User: An arginine sits on a loop at the edge of a site made mostly of strands, on a fimbrial protein from Pantoea. The binder is a nanobody, and numbering runs sequentially along each chain.

Target: MNLLEFVSKAGVFCILLSSASAMAFESQITVNAEIDPDYGMLTAQGTPLPQSIDMTYIPSVGLKTWEQDVTFYTNINNTNMVLSLKDDAVITDPSSLNSINLNVSVNGQTITKSGTTFNWAKVFPKGIGRGATLPMTISQDTSKSPVSNIKSAGKYSGTVTLVITKGTSPSTPT

Starting nanobody: DVQLQASGGGSVQAGGSLRLSCVASQNIDDFVGMGWYRQVPGSQRERVALINPEGTSYAGSVEGRFTISRDNAKNSIYLQMNNLKPEDSAVYYCRAYDYDAYWGQGTQVTVSS

Computed backbone of the complex, before any changes:
């Protein structure tokens, strides 16, 4: 509503402003996946993950967590799945060089460059094919990037690349 | 069909406590995990807490104040909510997940200042 009224006067100019000041705070996170050919990952709705997301800034609260349920698929038997990040999850405003660290989580477990092993029997209890649907989040890492340190407007961008690889096989052959 | 029945919501003054319960219609060991989500009008549901064999996890806004637990014999999970703030006011939903997500009806929590 206010935005519409503002636009109608924009030609005039107060505007100066509305264009949003997108300006207050913007974020654009590119989401990539590098998936071993024996695995798949889709949203719970059966679609690819979005290539780009934004995380709204809420004053005094910080970045609103982005959440998405994801379903994993496997073509190999009896093999644990390892999720890792290709690089640290960070967004940066190139004009100020300020950065905000992000935390990526799947099934409540933080994903880092070191990798997190997901147990085969739990994620793929019915074997090859469609596995569990697990909650995924991307959130502000408040231990490294406290809310109090995020005070100014800016245009933040960065890339989160998930990597899915084979882990160890459980020792019980079929 | 999986049925989840949440209860324990209500009204409380800031600083108070509430305990939510969720009873599942089946053995909760059959799920990959369970959790609590909350929703205010006009927003998406947001994760509050998850519990699964790897442990528990919490949203940053509730860490240290809320505790999720489970009782397999009663097919139930719980959310102990301490030191409640007006910002915690929402409809709270129990969730279970395996190949799909299952949601309970929801129970209103209202925290007044």
């Amino acid at each position: 509503m206010n935005l519409l009224e503002f636009v109608s006067k924009a030609g005039v100019f107060c505007i100066l402003l509305s264009s949003a000041s997108a300006m207050a705070f913007e974020s654009q996170i590119t989401v990539n996946a590098e998936i071993d050919p024996d695995y798949g990952m889709l949203t719970a709705q059966g679609t690819p993950l979005p290539q780009s997301i934004d995380m709204t800034y809420i004053p005094s609260v910080g970045l609103k967590t982005w959440e998405q349920d994801v379903t994993f698929y496997t073509n190999i038997n009896n093999t644990n799945m390892v999720l890792s990040l290709k690089d640290d999850a960070v967004i940066t405003d190139p004009s100020s060089l300020n950065s905000i660290n992000l935390n990526v989580s799947v099934n409540g477990q933080t994903i880092t460059k070191s990798g997190t092993t997901f147990n085969w029997a739990k994620v793929f209890p019915k074997g090859i094919g469609r596995g569990a649907t697990l909650p995924m989040t991307i959130s502000q890492d408040t231990s490294k990037s406290p809310v109090s340190n995020i005070k100014s407007a800016g245009k933040y961008s960065g890339t989160v690349t998930l990597v899915i690889t084979k882990g160890t096989s459980p020792s019980t052959p079929t | 069909d999986v049925q989840l029945q949440a209860s324990g919501g209500g009204s409380v003054q800031a600083g108070g406590s509430l305990r939510l319960s969720c009873v599942a219609s089946q053995n909760i060991d059959d799920f990959v995990g369970m959790g609590w989500y909350r929703q205010v009008p006009g927003s998406q549901r947001e994760r509050v807490a998850l519990i699964n064999p790897e442990g528990t996890s919490y949203a940053g806004s509730v860490e240290g104040r809320f505790t999720i637990s489970r009782d397999n014999a009663k097919n139930s999970i719980y959310l102990q909510m301490n030191n409640l703030k007006p910002e915690d006011s929402a409809v709270y939903y129990c969730r279970a997940y395996d190949y799909d997500a299952y949601w309970g009806q929801g129970t209103q929590v209202t925290v007044s200042s």

How do they meet?

Reply: All structures and binding effects here are computed predictions, with no experimental measurement behind them. The binder's CDR3 pairs its backbone with target Thr133 and lays Tyr99 against target Pro125, Lys126 and Arg130. Binder Arg95 and Asp100 form salt bridges with target Asp69 and Arg130, respectively, while CDR2 covers target Asn107 to Gln109. Each mutant is made from, and compared with, the best design so far, the incumbent.

User: What happens with Ser57Tyr in CDR2, plus Tyr99His and Asp100His in CDR3?

Reply: Predicted binding is weaker. Binder Tyr57 adds contact with target Gln109, but His99 lacks the tyrosine's hydrogen bond to the backbone of target Lys126, and His100 gives up the salt bridge to Arg130. These losses may outweigh the added contact, though the three effects cannot be separated.

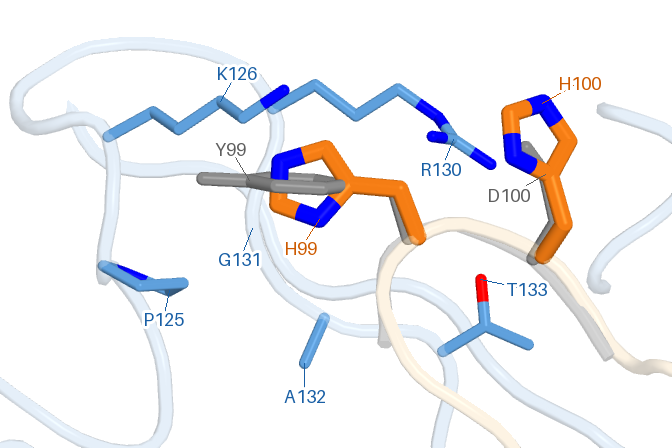
Tyr99His and Asp100His near target Lys126 and Arg130, with old side chains gray, new ones orange and target residues blue. The close-ups each come from a single predicted structure, whose polar contacts are dashed; some don't hold up in repeat predictions, and the text doesn't count them.

User: And Asp29Glu in CDR1 with Asp98Phe in CDR3?

Reply: This mutant ranks better and becomes the incumbent. Binder Asp29 only grazes target Lys122, whereas Glu29 hydrogen-bonds to it through the backbone. Phe98 keeps the backbone pairing with target Thr133. Elsewhere, binder Val32 and Leu50 gain packing, while Ser57 and Tyr97 lose some. Neither mutation can be credited alone.

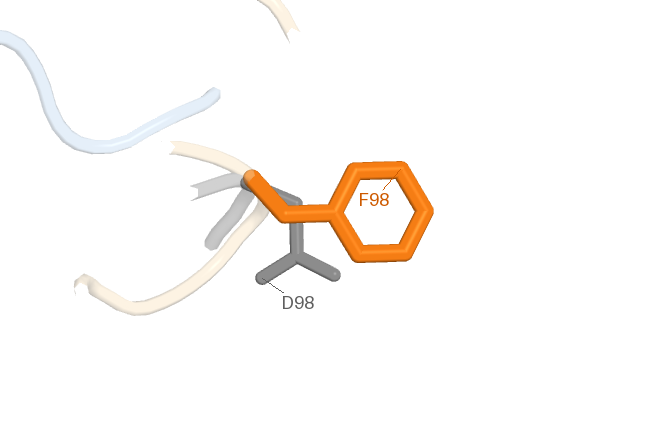
Asp98Phe, with no target residue close enough to be drawn.

User: How does Phe31Glu in CDR1 fare with Arg95Tyr?

Reply: It is predicted to bind far worse, and no reliable pose emerges. Binder Phe31 only brushes target Lys122, but Arg95 pairs with target Asp69. Tyrosine cannot supply that positive charge, which may be part of the cost.

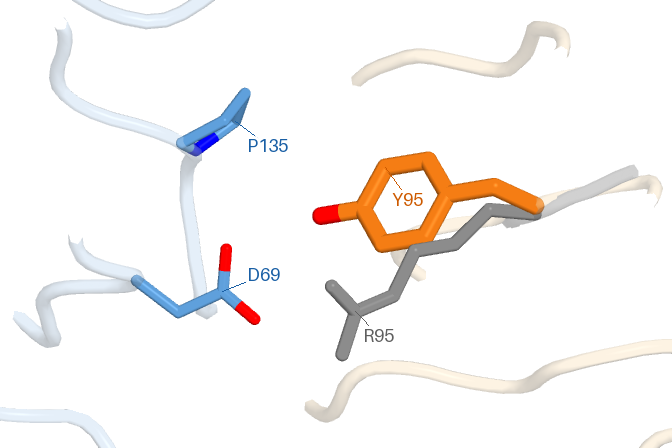
Arg95Tyr laid onto the incumbent's pose, beside target Asp69 and Pro135.

User: What about Tyr99Arg alone?

Reply: Predicted binding is greatly reduced. The backbone hydrogen bonds to target Arg130 and Thr133 survive, but packing against Pro125 goes, and the new positive charge lies close to target Arg130. Repulsion and the missing ring plausibly outweigh an added hydrogen bond to that residue's backbone.

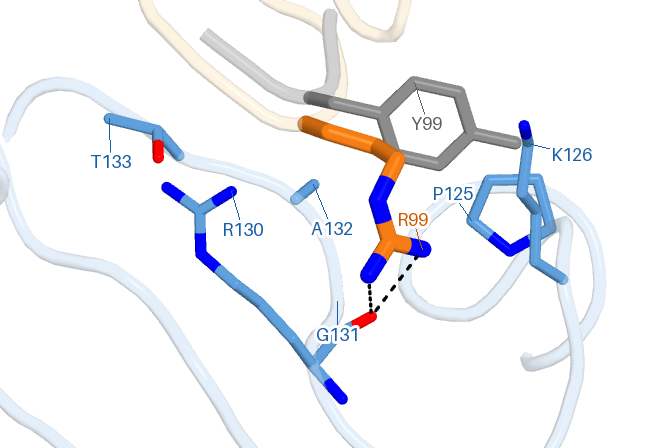
Tyr99Arg among target Pro125, Lys126 and Arg130.

User: What do Phe31Leu, Tyr97Trp and Asp100Ser do together?

Reply: The mutant ranks far worse and cannot be placed with confidence. In the incumbent, CDR3's Tyr97 rests on target Thr133, Leu134 and Pro135, and Asp100 pairs with target Arg130. A bulkier ring or the lost charge could hurt, but the cause is unresolved.

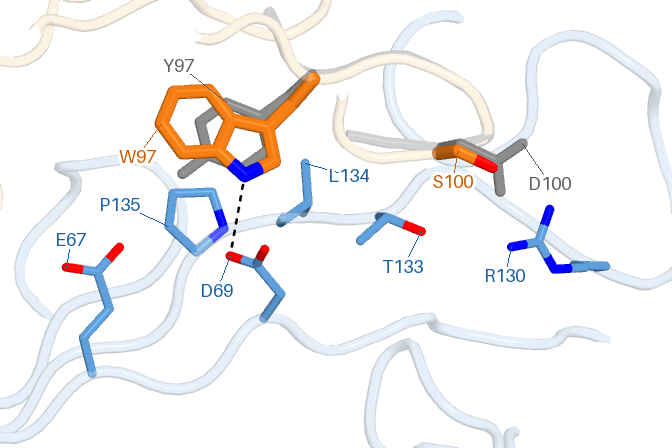
Tyr97Trp and Asp100Ser with target Asp69, Arg130, Leu134 and Pro135.

User: And Leu50Gly in CDR2, with Arg95Tyr and Phe98Thr?

Reply: Predicted binding is much weaker, again without a dependable pose. Glycine removes the side chain that covers target Asn107 and Pro135, and tyrosine cannot form the salt bridge to target Asp69. Both mutants carrying Arg95Tyr fall sharply, although neither isolates it.

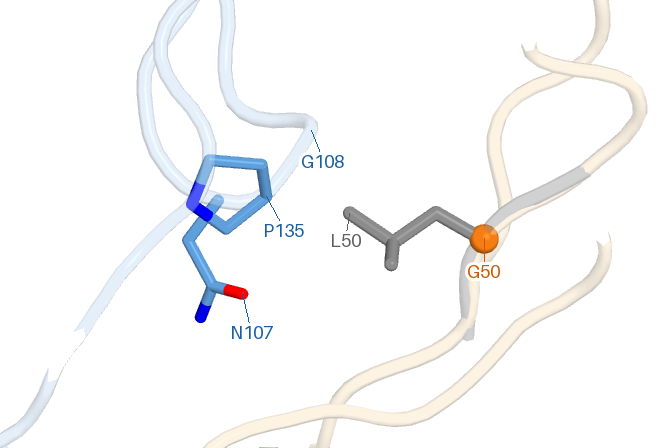
Leu50Gly laid onto the incumbent's pose, near target Asn107, Gly108 and Pro135.

User: How about Asn52Thr in CDR2, with Phe98Leu and Tyr99Glu?

Reply: The combination is predicted to be very harmful. Binder Thr52 touches target Asn107 but loses the hydrogen bond to its backbone, while Leu98 preserves the pairing with target Thr133. Glu99 gains a salt bridge to target Lys126, yet loses the Pro125 packing and the backbone bond to Arg130. A new charge pair apparently does not cover these losses.

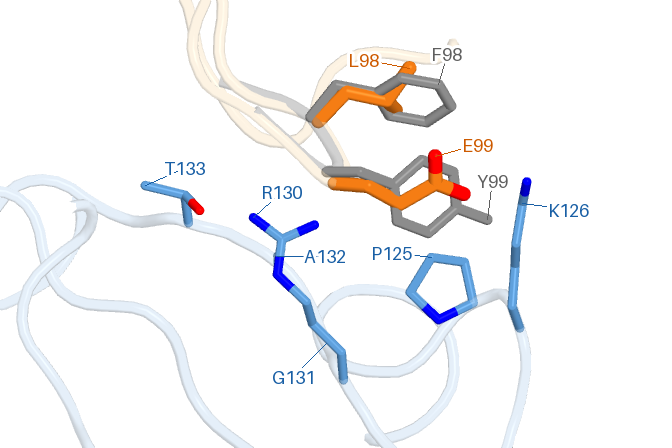
Tyr99Glu and Phe98Leu near target Pro125, Lys126, Arg130 and Thr133.

User: What comes of Glu54Val in CDR2 with Tyr99Asp?

Reply: It ranks worse. Binder Val54 lies against target Gln109, as the glutamate does. Asp99 forms a salt bridge with target Lys126 but lets go of Pro125 and Thr133, suggesting that a short acid cannot span this loop as tyrosine does.

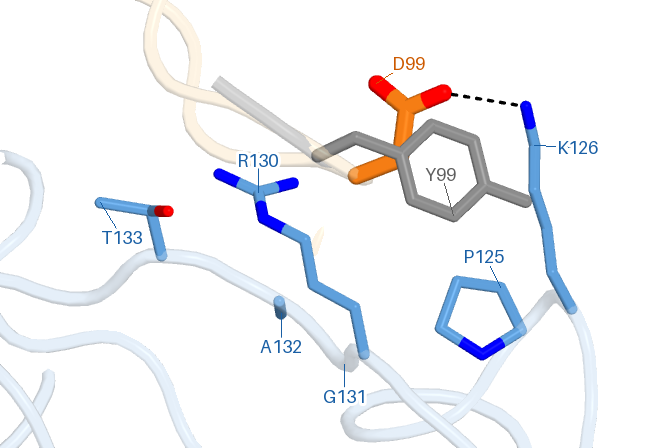
Tyr99Asp beside target Pro125, Lys126, Arg130 and Thr133.

User: What does Gly33Ser do in CDR1?

Reply: Predicted binding is improved, making this the incumbent. Glycine scarcely reaches target Asn107, whereas serine hydrogen-bonds to it. A small hydroxyl group seems well matched to this polar neighbor. Binder Tyr97 also gains a hydrogen bond to target Asp69, and the framework's bond to target Glu67 passes from Tyr37 to the backbone of Arg47.

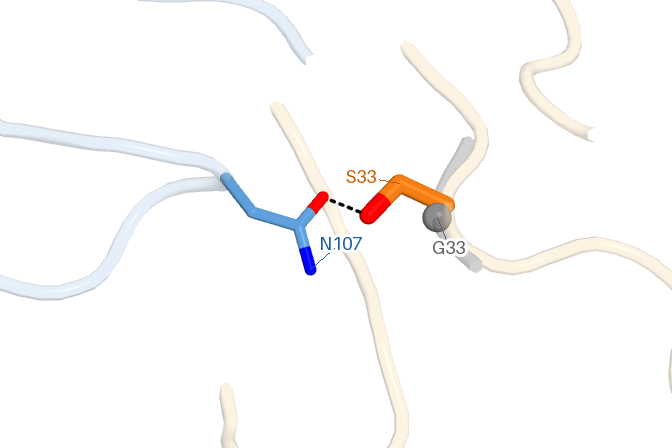
Gly33Ser next to target Asn107.

User: And Asn52Gln by itself?

Reply: This mutant is predicted to bind worse. The hydrogen bond to the backbone of target Asn107 remains, but binder Leu50 and Glu54 lose their packing against target Asn107 and Gln109. In this pose, the longer amide may nudge CDR2 away.

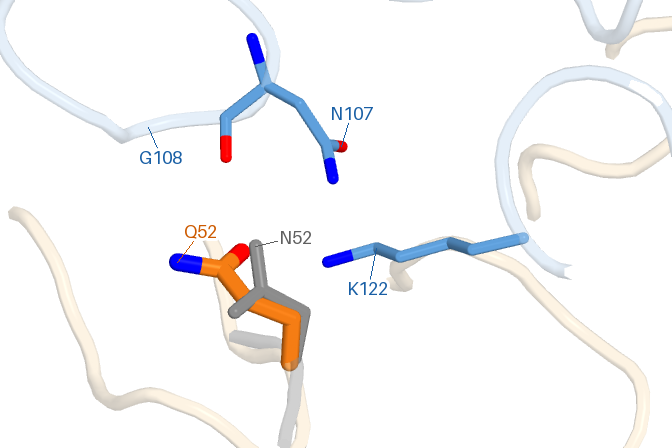
Asn52Gln with target Asn107, Gly108 and Lys122.

User: What about Ser33Thr with Phe98Ile?

Reply: Predicted binding is essentially unchanged, so the incumbent stays. Binder Thr33 retains a hydroxyl and the bond to target Asn107. Ile98 loses the phenylalanine's contacts with target Pro125 and Thr133, while binder Tyr99 picks up contact with target Ala132, perhaps in compensation.

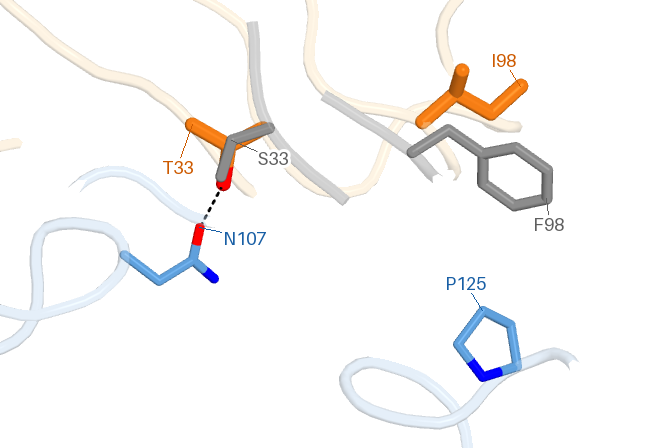
Phe98Ile and Ser33Thr with target Pro125 and Asn107.

User: How do Tyr99Asp and Asp100Gly fare?

Reply: Together they are predicted to be harmful. Binder Asp99 again pairs with target Lys126 and loses its backbone bonding to Thr133. Glycine cannot keep the salt bridge to target Arg130, so both mutations probably loosen the hold on this loop.

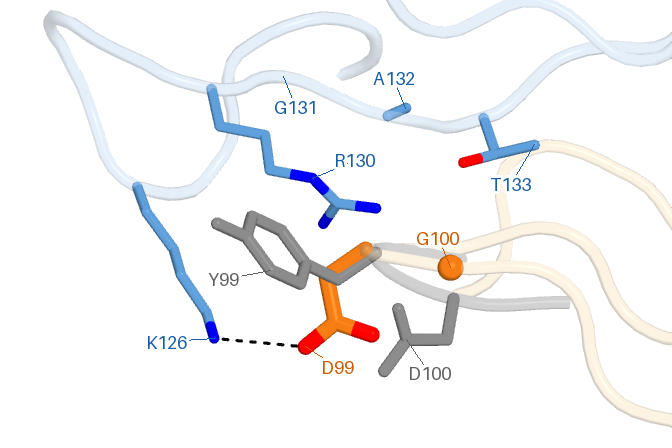
Tyr99Asp and Asp100Gly near target Lys126, Arg130 and Thr133.

User: And Ala101Asn, further along CDR3?

Reply: Predicted binding is far weaker. The alanine sits against target Thr133, whereas asparagine only skims it and Asp69. Binder Tyr97 also loses its contacts with target Asp69. The larger polar group may fit poorly where a methyl group suffices, disturbing its neighbors.

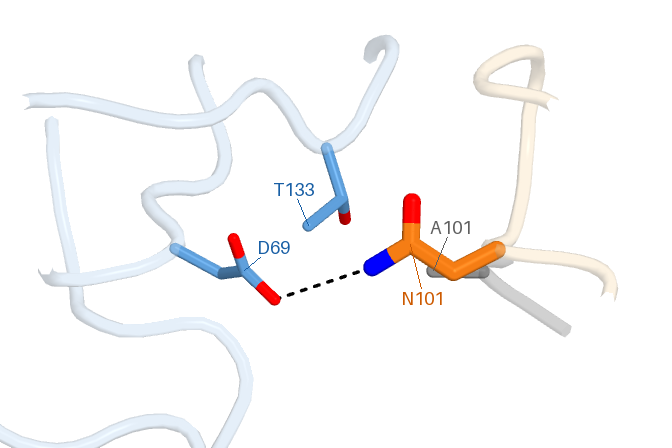
Ala101Asn near target Asp69 and Thr133.

User: What is the effect of Gly55Thr in CDR2?

Reply: It is predicted to be harmless, ranking about level with the incumbent, which stays. Threonine touches target Gly108 where glycine has no lasting contact, but that seems to add little.

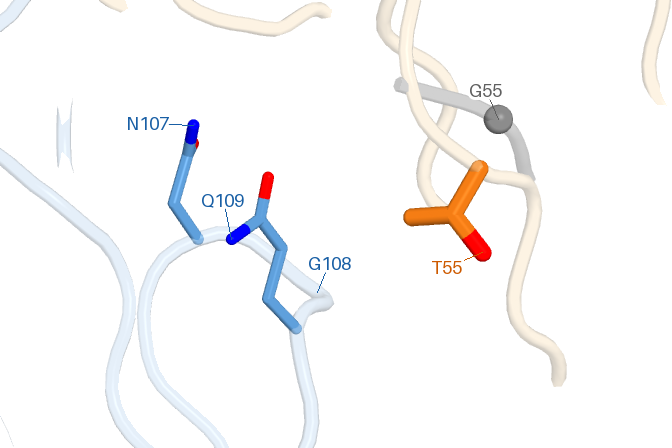
Gly55Thr beside target Asn107, Gly108 and Gln109.

User: And Asp100Glu?

Reply: The mutant ranks about the same and is not carried forward. Either acid forms the salt bridge with target Arg130, suggesting that charge matters more than length here.

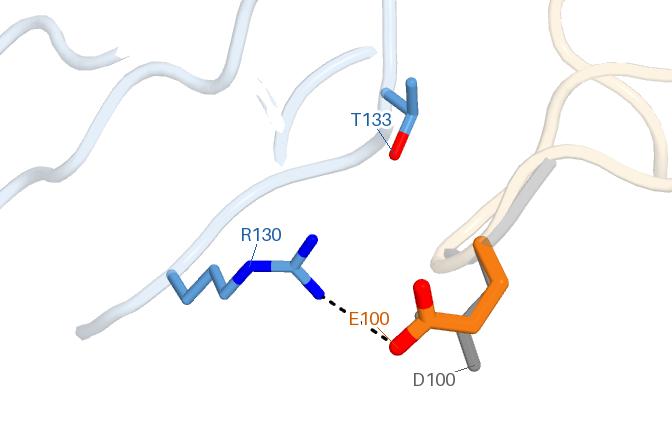
Asp100Glu with target Arg130 and Thr133.

User: What happens with Leu50Phe?

Reply: Predicted binding is reduced. The ring keeps leucine's contacts with target Asn107 and Pro135 and adds Gly108. However, binder Tyr97 leaves target Thr133, and the hydrogen bond to target Glu67 moves from binder Arg47 to Tyr37. The extra bulk may unsettle the surrounding fit.

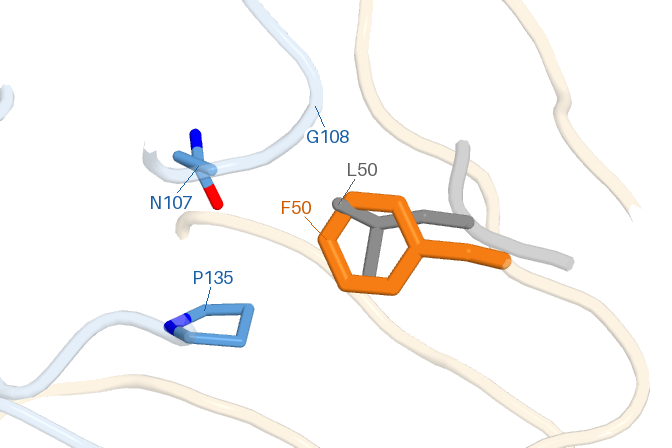
Leu50Phe near target Asn107, Gly108 and Pro135.

User: How about Phe31Trp, Asn52Gln and Gly55Thr together?

Reply: Predicted binding is stronger, and this mutant becomes the incumbent, in a shifted pose. Binder Phe31 has no stable contact, but Trp31 lies against target Asn107, Lys122 and Leu134, with a backbone hydrogen bond to Asn107. Gln52 trades a hydrogen bond for packing against target Asn107 and Gly108, and Thr55 hardly meets Gly108. Binder Glu29 gains a salt bridge to target Lys122.

Alone, Asn52Gln ranks worse and Gly55Thr about level, which hints at a role for the broad tryptophan ring. Phe31Trp is never tried alone, however, and the pose moves, so the gain belongs to the combination.

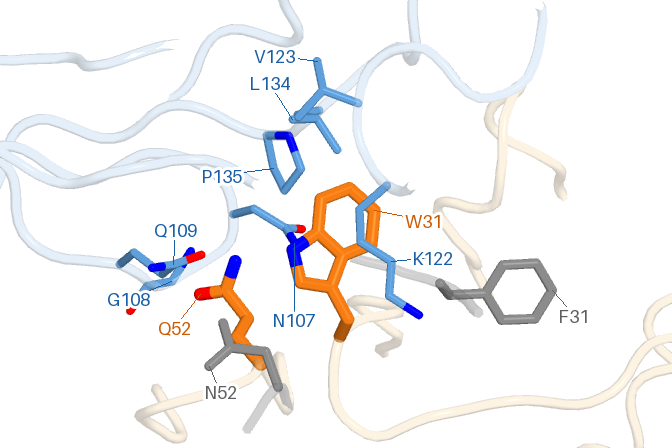
Phe31Trp and Asn52Gln near target Asn107, Lys122 and Leu134, with the old binder laid onto the new pose.

User: Which design is best overall?

Reply: That last mutant, which ranks far better than the start and has a confidently predicted interface. It carries Asp29Glu, Phe31Trp, Gly33Ser, Asn52Gln, Gly55Thr and Asp98Phe.

Final nanobody: DVQLQASGGGSVQAGGSLRLSCVASQNIEDWVSMGWYRQVPGSQRERVALIQPETTSYAGSVEGRFTISRDNAKNSIYLQMNNLKPEDSAVYYCRAYFYDAYWGQGTQVTVSS

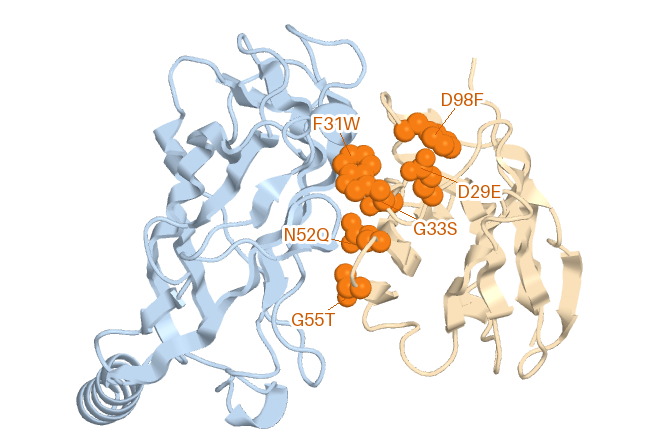
The final complex, with the target pale blue, the binder pale orange and side chains that differ from the start as orange spheres.

User: What does this target want from a binder?

Reply: The predictions favor a CDR3 with tyrosine at 99, spread over the target's Pro125 to Ala132 stretch and backbone-bonded to Thr133. They favor matched charges around it: binder Arg95 facing target Asp69, and either acid at 100 facing target Arg130. Binder Tyr97 combines a hydrogen bond to target Asp69 with packing against Leu134 and Pro135.

In CDR1, they favor a small hydroxyl side chain at 33 for target Asn107 and, in the final combination, tryptophan at 31 and glutamate at 29 around target Lys122. Binder Gln52, Pro53 and Glu54 cover target Asn107 to Gln109, and framework Arg47 pairs with target Glu67. Binder positions 55 and 98 appear more tolerant.

The predictions argue against arginine at binder position 99, phenylalanine at 50 and asparagine at 101. Every mutant that replaces Tyr99 or removes the charge at 95 or 100 also ranks worse, though mostly alongside other mutations. On this target, a new contact seems unlikely to pay if it costs one of those anchors.